Tuning a minibinder against a Halomonas elongata enzyme

The surface this binder covers is made of strands, a short helical stretch and nearby loops, with hydrophobic side chains lying among charged and polar ones. It belongs to a putative glutathione-dependent formaldehyde-activating enzyme from Halomonas elongata.

Target sequence: MLLEGSCHCGAVRFRVVSPHPYPFNRCYCSICRKTAGGGGYAINLSGDADTLVVHGAEHTSIYQAEIDGLTSPGERHFCSRCASALWVFDPRWPELVHPFASAIDSDLPRPPERVHLMLENKPDWVEIESREQDRCFAGYPDESIAEWHARLGLEEG

The starting design, a 74-residue minibinder: GSEERIERYRERFEAMSEELQEAAIEIAADVIDEGDPNVRLPGFMSYVYSYALKDEVGEERAEEILEALLELAD

Predicted complex (target, then binder):
């Protein structure tokens, strides 16, 4: 599936091909909650990093979280003008890029189930809007994004 | 050399499903139509860009453009 995204001010636009386009994965970790600025979670998609085309790349900046005094290699790319969270690139998985669903302007398919992860970091005021088929994890889930799509027969390609 | 890199990109593109190939070509077509001189293309998308251009500029010119794009990625 072709994914199209942008920042709010329009300085950065991007396109990427995703074989796994379903926005099922709600991460409640403190980094996602604070850097995404949303309702207490972020939805991370998966895309083919080799297909990522960026307009206005000079207006992007990178944040790498510090965890216990160590800089995490995960790169959170955001617009330097409007602060919109755009994608995560982690050089440990150089074939993948993870756009935030909040940055996507194109239509996204509706997931038949959701995964709520990192609930140990969820503040009390954030309510989980879970359905019976949803799965919840205190930490990391037991499936990758690719494995979730494969299990449900939702892969593209 | 550059020929080996291009052959790897061709093989990768040919291994993609038809749906994913069409998505990559659509990205390349949008880049051609928009004409943004500051667009950032990864090497694989430079290949797909030249592949999409062949019908407009001919094979020889598309290869020249691809080689120039890949030098900039270095």
């Amino acid at each position: 599936m072709l994914l199209e995204g942008s920042c709010h001010c329009g300085a950065v636009r991007f396109r990427v091909v995703s074989p796994h386009p379903y926005p099922f994965n709600r991460c409640y970790c403190s980094i996602c909650r604070k850097t995404a600025g949303g309702g207490g979670y972020a939805i991370n998609l998966s895309g083919d990093a080799d297909t990522l085309v960026v307009h206005g790349a000079e207006h992007t900046s990178i944040y790498q979280a510090e965890i216990d005094g160590l800089t995490s290699p995960g790169e959170r790319h955001f617009c330097s003008r409007c602060a919109s969270a755009l994608w995560v690139f982690d050089p440990r998985w150089p074939e993948l890029v993870h756009p935030f669903a909040s940055a996507i302007d194109s239509d996204l398919p509706r997931p038949p189930e959701r995964v709520h992860l990192m609930l140990e970091n969820k503040p009390d005021w954030v309510e989980i809007e879970s359905r019976e088929q949803d799965r919840c994890f205190a930490g990391y889930p037991d499936e990758s994004i690719a494995e979730w799509h494969a299990r449900l027969g939702l892969e593209e390609g | 050399g550059s020929e080996e890199r291009i052959e790897r990109y061709r093989e990768r593109f040919e291994a993609m499903s038809e749906e994913l190939q069409e998505a990559a070509i659509e990205i390349a077509a949008d880049v051609i139509d928009e004409g943004d001189p500051n667009v950032r293309l990864p090497g694989f998308m430079s290949y797909v860009y030249s592949y999409a251009l062949k019908d407009e500029v001919g094979e020889e010119r598309a290869e020249e453009i691809l080689e120039a794009l890949l030098e900039l990625a270095d």

Every structure and binding outcome here is computed, and nothing has been measured. Each round edits the current lead, the best design so far, and is judged against it.

Round 1 makes I27M and D36Q. The binder's I27, on helix 2, rests against the target's L2, R15, V16 and V53, while its loop residue D36 hydrogen-bonds to target H55. How does binding shift, if at all?

Result: Predicted binding shifts sharply downward. The model cannot place the binder reliably, and the effects of the two edits cannot be separated. The starting design stays.

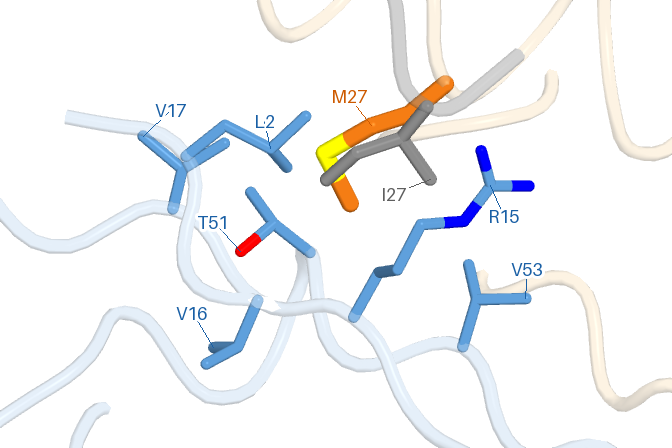
I27M among target L2, R15, V16 and V53, with the old side chain gray, the new one orange and target residues blue. These views use one predicted model apiece and draw its polar contacts as dashes; the text counts only contacts that most of the models share.

Round 2 tries L20K on helix 2, where the leucine touches target V17, P19, E156 and G157. How does this alter the way the binder recognises the target?

Result: Modelled recognition worsens greatly, with no dependable pose, and the edit is dropped. A charged group may sit poorly against the nonpolar V17 and P19.

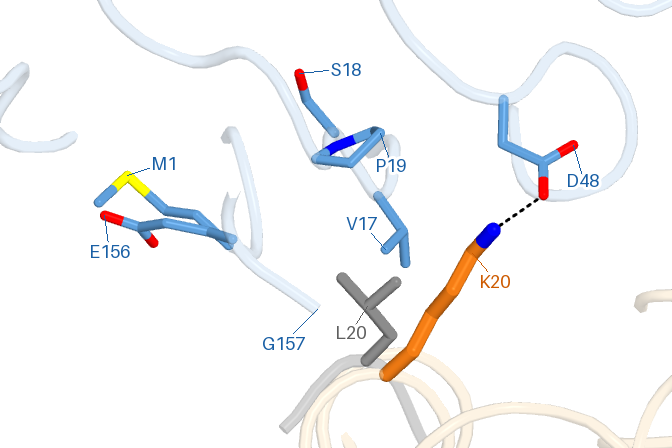
L20K beside target V17, P19, E156 and G157.

Round 3 pairs R12N with A23L. R12, on helix 1, forms salt bridges with target D48 and D50, and A23, on helix 2, meets target L2 and V17. Does the pair reduce affinity?

Result: Yes, predicted affinity falls steeply, leaving the placement uncertain. Lost charge pairing or crowding by leucine could each be responsible. Neither edit is kept.

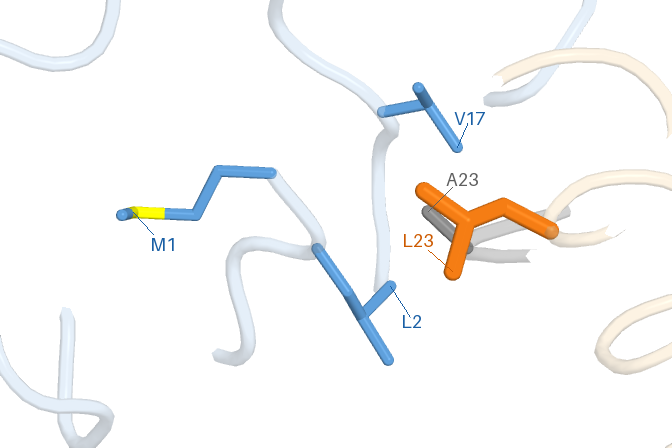
A23L next to target M1, L2 and V17.

Round 4 is M45H, on helix 3, where methionine lies against target T51 and V53. Would the complex be more or less stable?

Result: Much less stable in the prediction, with no convincing bound arrangement. A rigid, polar ring is probably a poor substitute for a flexible nonpolar chain, and methionine stays.

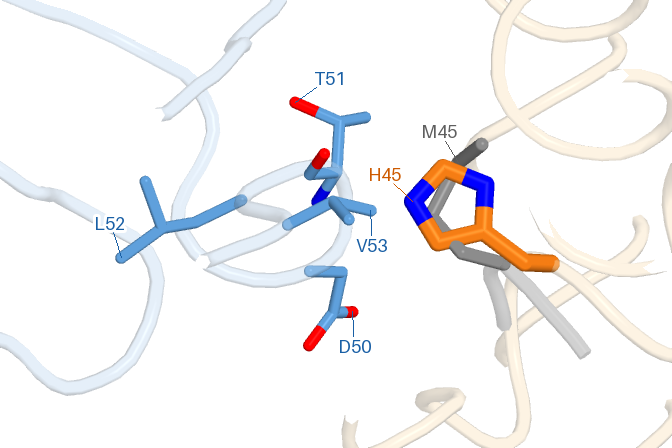
M45H with target D50, T51, L52 and V53.

Round 5 replaces the same methionine, the neighbour of target T51 and V53. Say we engineer in M45N: gain, loss or no real change in binding?

Result: A large predicted loss, so the current lead holds. The asparagine's contacts are unknown, but two costly polar replacements suggest that this position prefers a hydrophobic side chain.

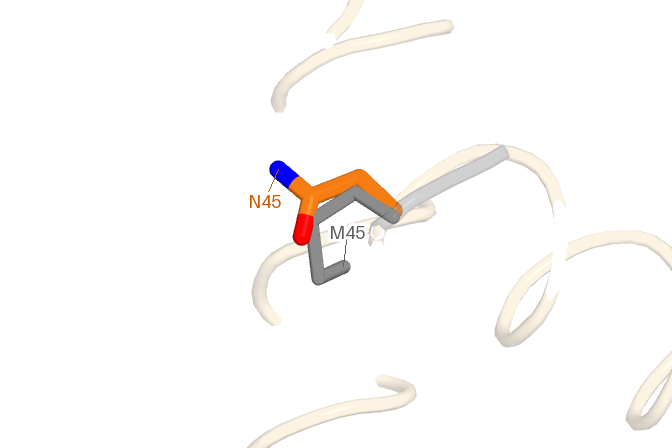
M45N, with the old binder overlaid on the new pose and no target residue near enough to draw.

Round 6 combines L20Q and P42N. L20 touches target V17, P19, E156 and G157, and the binder's loop residue P42 sits against target D50 and L52. Which way does binding shift?

Result: Probably downward, by the model's estimate, and the pair is set aside. Q20 keeps only V17 and G157, while N42 hydrogen-bonds to the backbone of D50. Thinner packing or a looser loop could explain a decline.

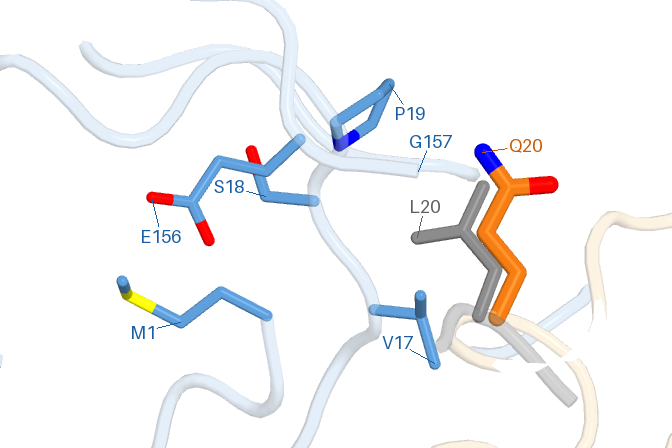
L20Q near target V17, P19, E156 and G157.

Round 7 tries I27L, at the isoleucine that contacts target L2, R15, V16 and V53. What happens to recognition?

Result: Predicted recognition is essentially unchanged, and I27 stays. Leucine keeps L2, R15 and V53 but loses V16, while the binder's V31 picks up V53. Similar size and hydrophobicity probably make the swap tolerable.

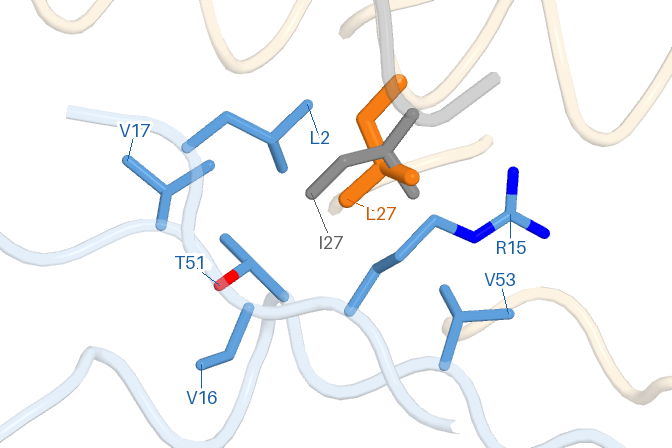
I27L among target L2, R15, V16 and V53.

Round 8 makes V39Q in the binder's loop, where valine leans on target H55. Does it reduce affinity?

Result: Yes, computed affinity drops, and the edit is discarded. Q39 still touches H55 and adds hydrogen bonds to it and to the backbone of target V54, while the binder's P42 loses target D50. The new bonds may not repay the cost of taking glutamine out of water.

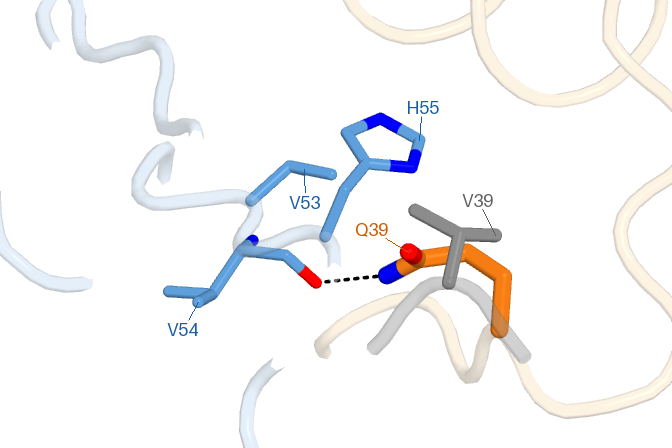
V39Q beside target V53, V54 and H55.

Round 9 introduces P42R, replacing the loop proline that rests on target D50 and L52. Would the complex become more or less stable?

Result: Far less stable, as modelled, so proline remains. No trustworthy pose emerges. Arginine may be too bulky here, or the loop may depend on proline's rigidity.

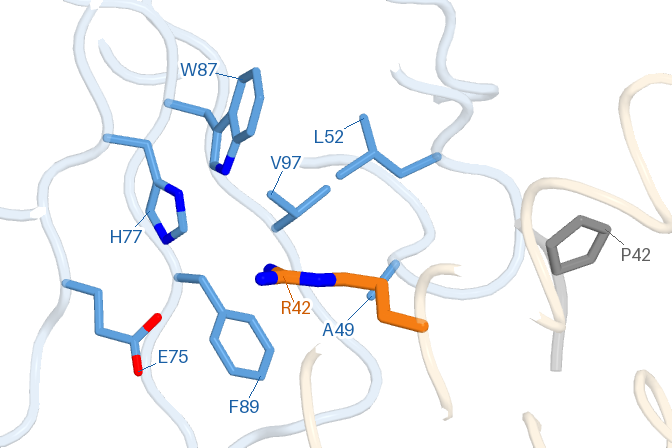
P42R, with the old binder overlaid on the new pose, near target A49, L52, E75 and W87.

Round 10 brings R12K and R40E. R12 pairs with target D48 and D50, while the binder's loop residue R40 touches target A57 and shares a backbone hydrogen bond with V54. Say both go in: gain, loss or no real change?

Result: A predicted gain, and both edits enter the current lead. K12 preserves both salt bridges, E40 has no lasting target contact, and the binder's V31 now reaches target V53. These contacts do not clearly explain the gain, and neither edit can be credited alone.

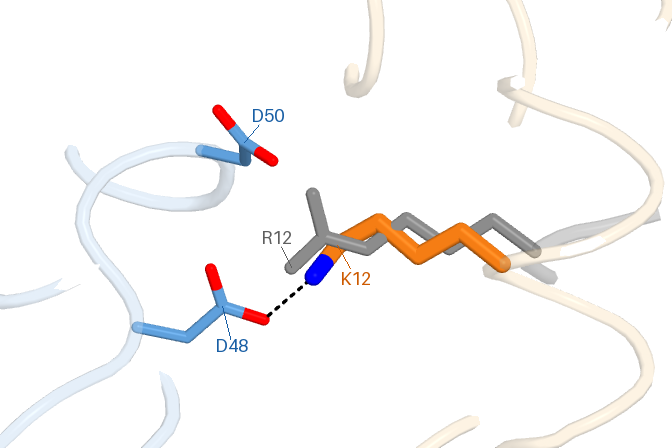
R12K with target D48 and D50.

Round 11 tries A23E and K54A. The binder's A23 meets target L2 and V17, whereas its K54, on helix 3, has no consistent target contact. Does binding shift, and if so, how?

Result: It shifts far downward in the prediction, and the pair is rejected. Without a reliable pose, there are no contacts to show which edit matters.

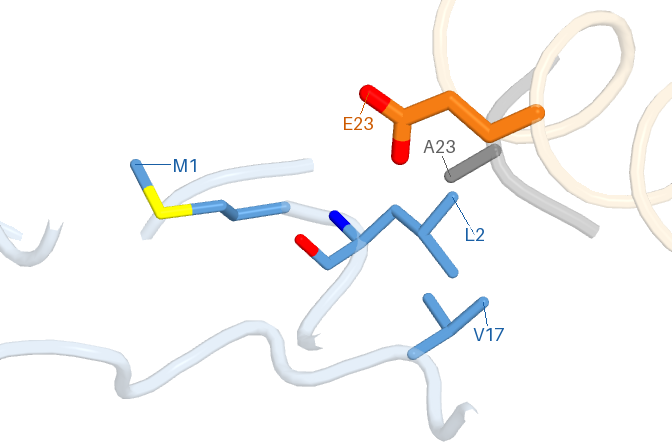
A23E beside target M1, L2 and V17.

Round 12 joins L20Q with V57I. L20 lies against target V17, P19, E156 and G157, while V57, on the binder's helix 3, does not regularly touch the target. How does the pair alter recognition?

Result: Modelled recognition is about the same, and neither edit is adopted. Q20 keeps V17 and hydrogen-bonds to the backbone of E156, perhaps offsetting lost packing. I57 stays off the interface.

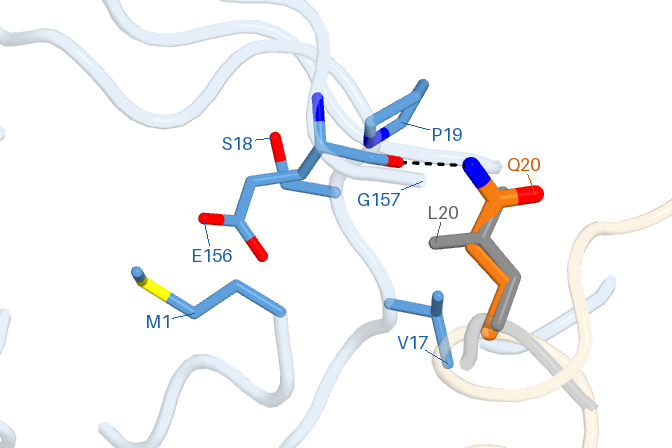
L20Q with target V17, P19, E156 and G157.

Round 13 makes L20Y, at that same leucine beside target V17, P19, E156 and G157. Does the aromatic ring reduce affinity?

Result: Yes, predicted affinity falls, so leucine stays. Y20 gains a hydrogen bond to target D48 but loses E156, and the binder's K12, A23 and V31 each give up some packing. The larger ring may nudge the binder out of position.

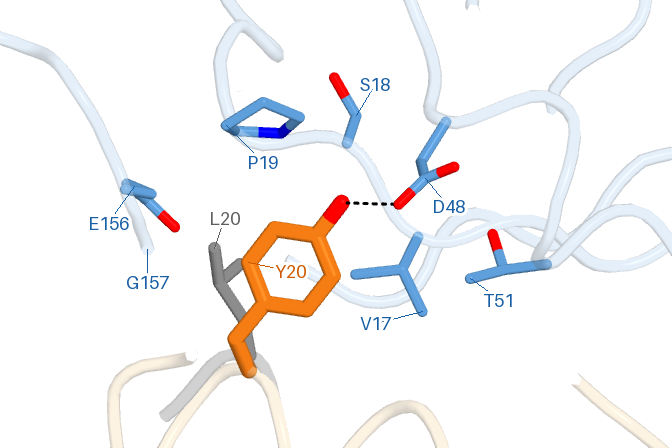
L20Y among target V17, P19, D48 and G157.

Round 14 tests A23E alone, replacing the alanine next to target L2 and V17. Would this complex be more or less stable?

Result: More stable by prediction, and A23E joins the current lead. E23 lies against target M1, L2 and V17 and hydrogen-bonds to the backbones of M1 and L2, probably anchoring the start of the target chain. Round 11 differs only by K54A, which implicates that edit in the earlier loss, though target contacts do not say why.

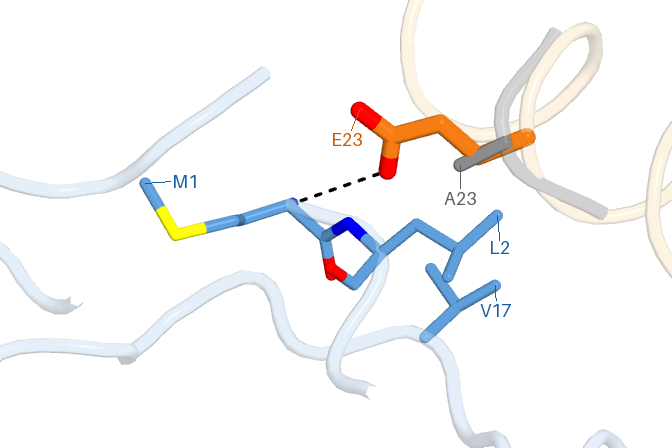
A23E with target M1, L2 and V17.

Round 15 turns to E34 on helix 2, which in the current lead only grazes target H55. Say we build in E34Y: gain, loss or little change?

Result: A large computed loss, with no well-defined pose, so glutamate is retained. So light a contact does not explain the drop. In the starting design E34 forms salt bridges with target R13 and R15, so its charge may matter.

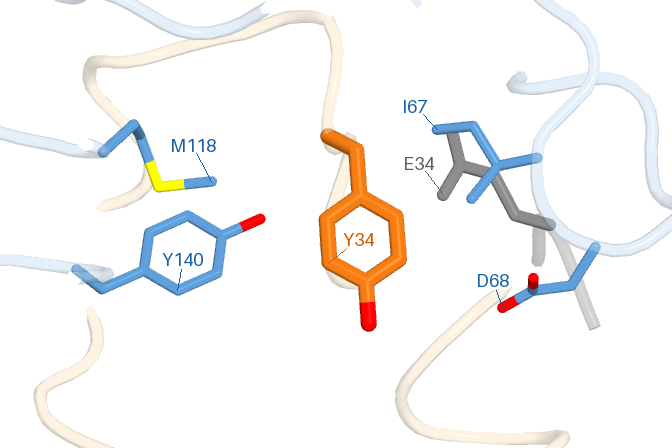
E34Y, with the old binder overlaid on the new pose, near target I67, D68, M118 and Y140.

Round 16 combines E19H and M45L. E19, on helix 2, just brushes target G157, and M45 now rests on target T51. How does binding shift with this variant?

Result: Predicted binding shifts slightly upward, and both edits are carried forward. H19 skims target M1 and E156, and L45 keeps T51. Removing a negative charge near E156 may help, as may leucine's shape, but their contributions are not isolated.

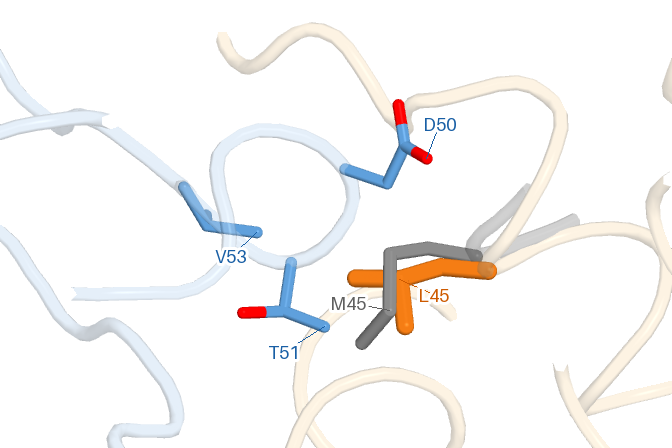
M45L beside target D50, T51 and V53.

Round 17 tries V57I by itself, at the helix 3 valine that lacks a regular target partner. How does it alter recognition?

Result: Predicted recognition is effectively unchanged, and valine stays. I57 also makes no persistent contact, as expected for a mild swap outside the interface.

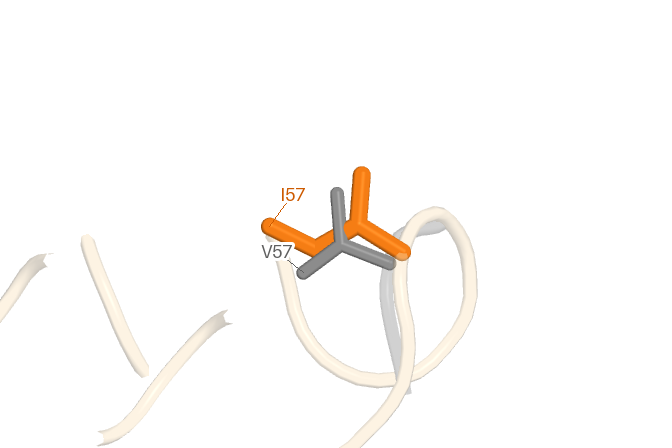
V57I, with no target residue close enough to draw.

The best design overall is the lead from round 16, carrying R12K, E19H, A23E, R40E and M45L. It is predicted to bind far better than the start, with a confidently modelled interface.

Final sequence: GSEERIERYREKFEAMSEHLQEEAIEIAADVIDEGDPNVELPGFLSYVYSYALKDEVGEERAEEILEALLELAD

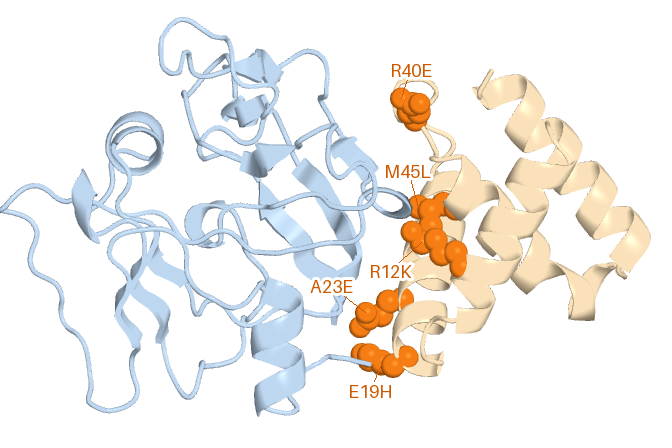
The final complex, with the target pale blue, the binder pale orange and side chains that differ from the start as orange spheres.

For this target, the predictions favor a hydrophobic centre with polar anchors around it. Binder position 27 suits isoleucine or leucine against target L2 and V53, and position 45 suits leucine or methionine against target T51. Leucine at 20 covers target V17 and P19, though glutamine appears tolerable. The binder's V31, V39, P42 and F44 complete the packing.

Around that centre, the favored design has a positive side chain at 12 for target D48 and D50, glutamate at 23 for the backbone of target M1 and L2, and acidic residues at 30 and 34 facing target R15 and H55. The predictions argue against lysine or tyrosine at 20, tyrosine at 34, glutamine at 39, arginine at 42, histidine or asparagine at 45, and K54A alongside E23. They favor a new hydrogen bond most clearly where the surrounding packing survives.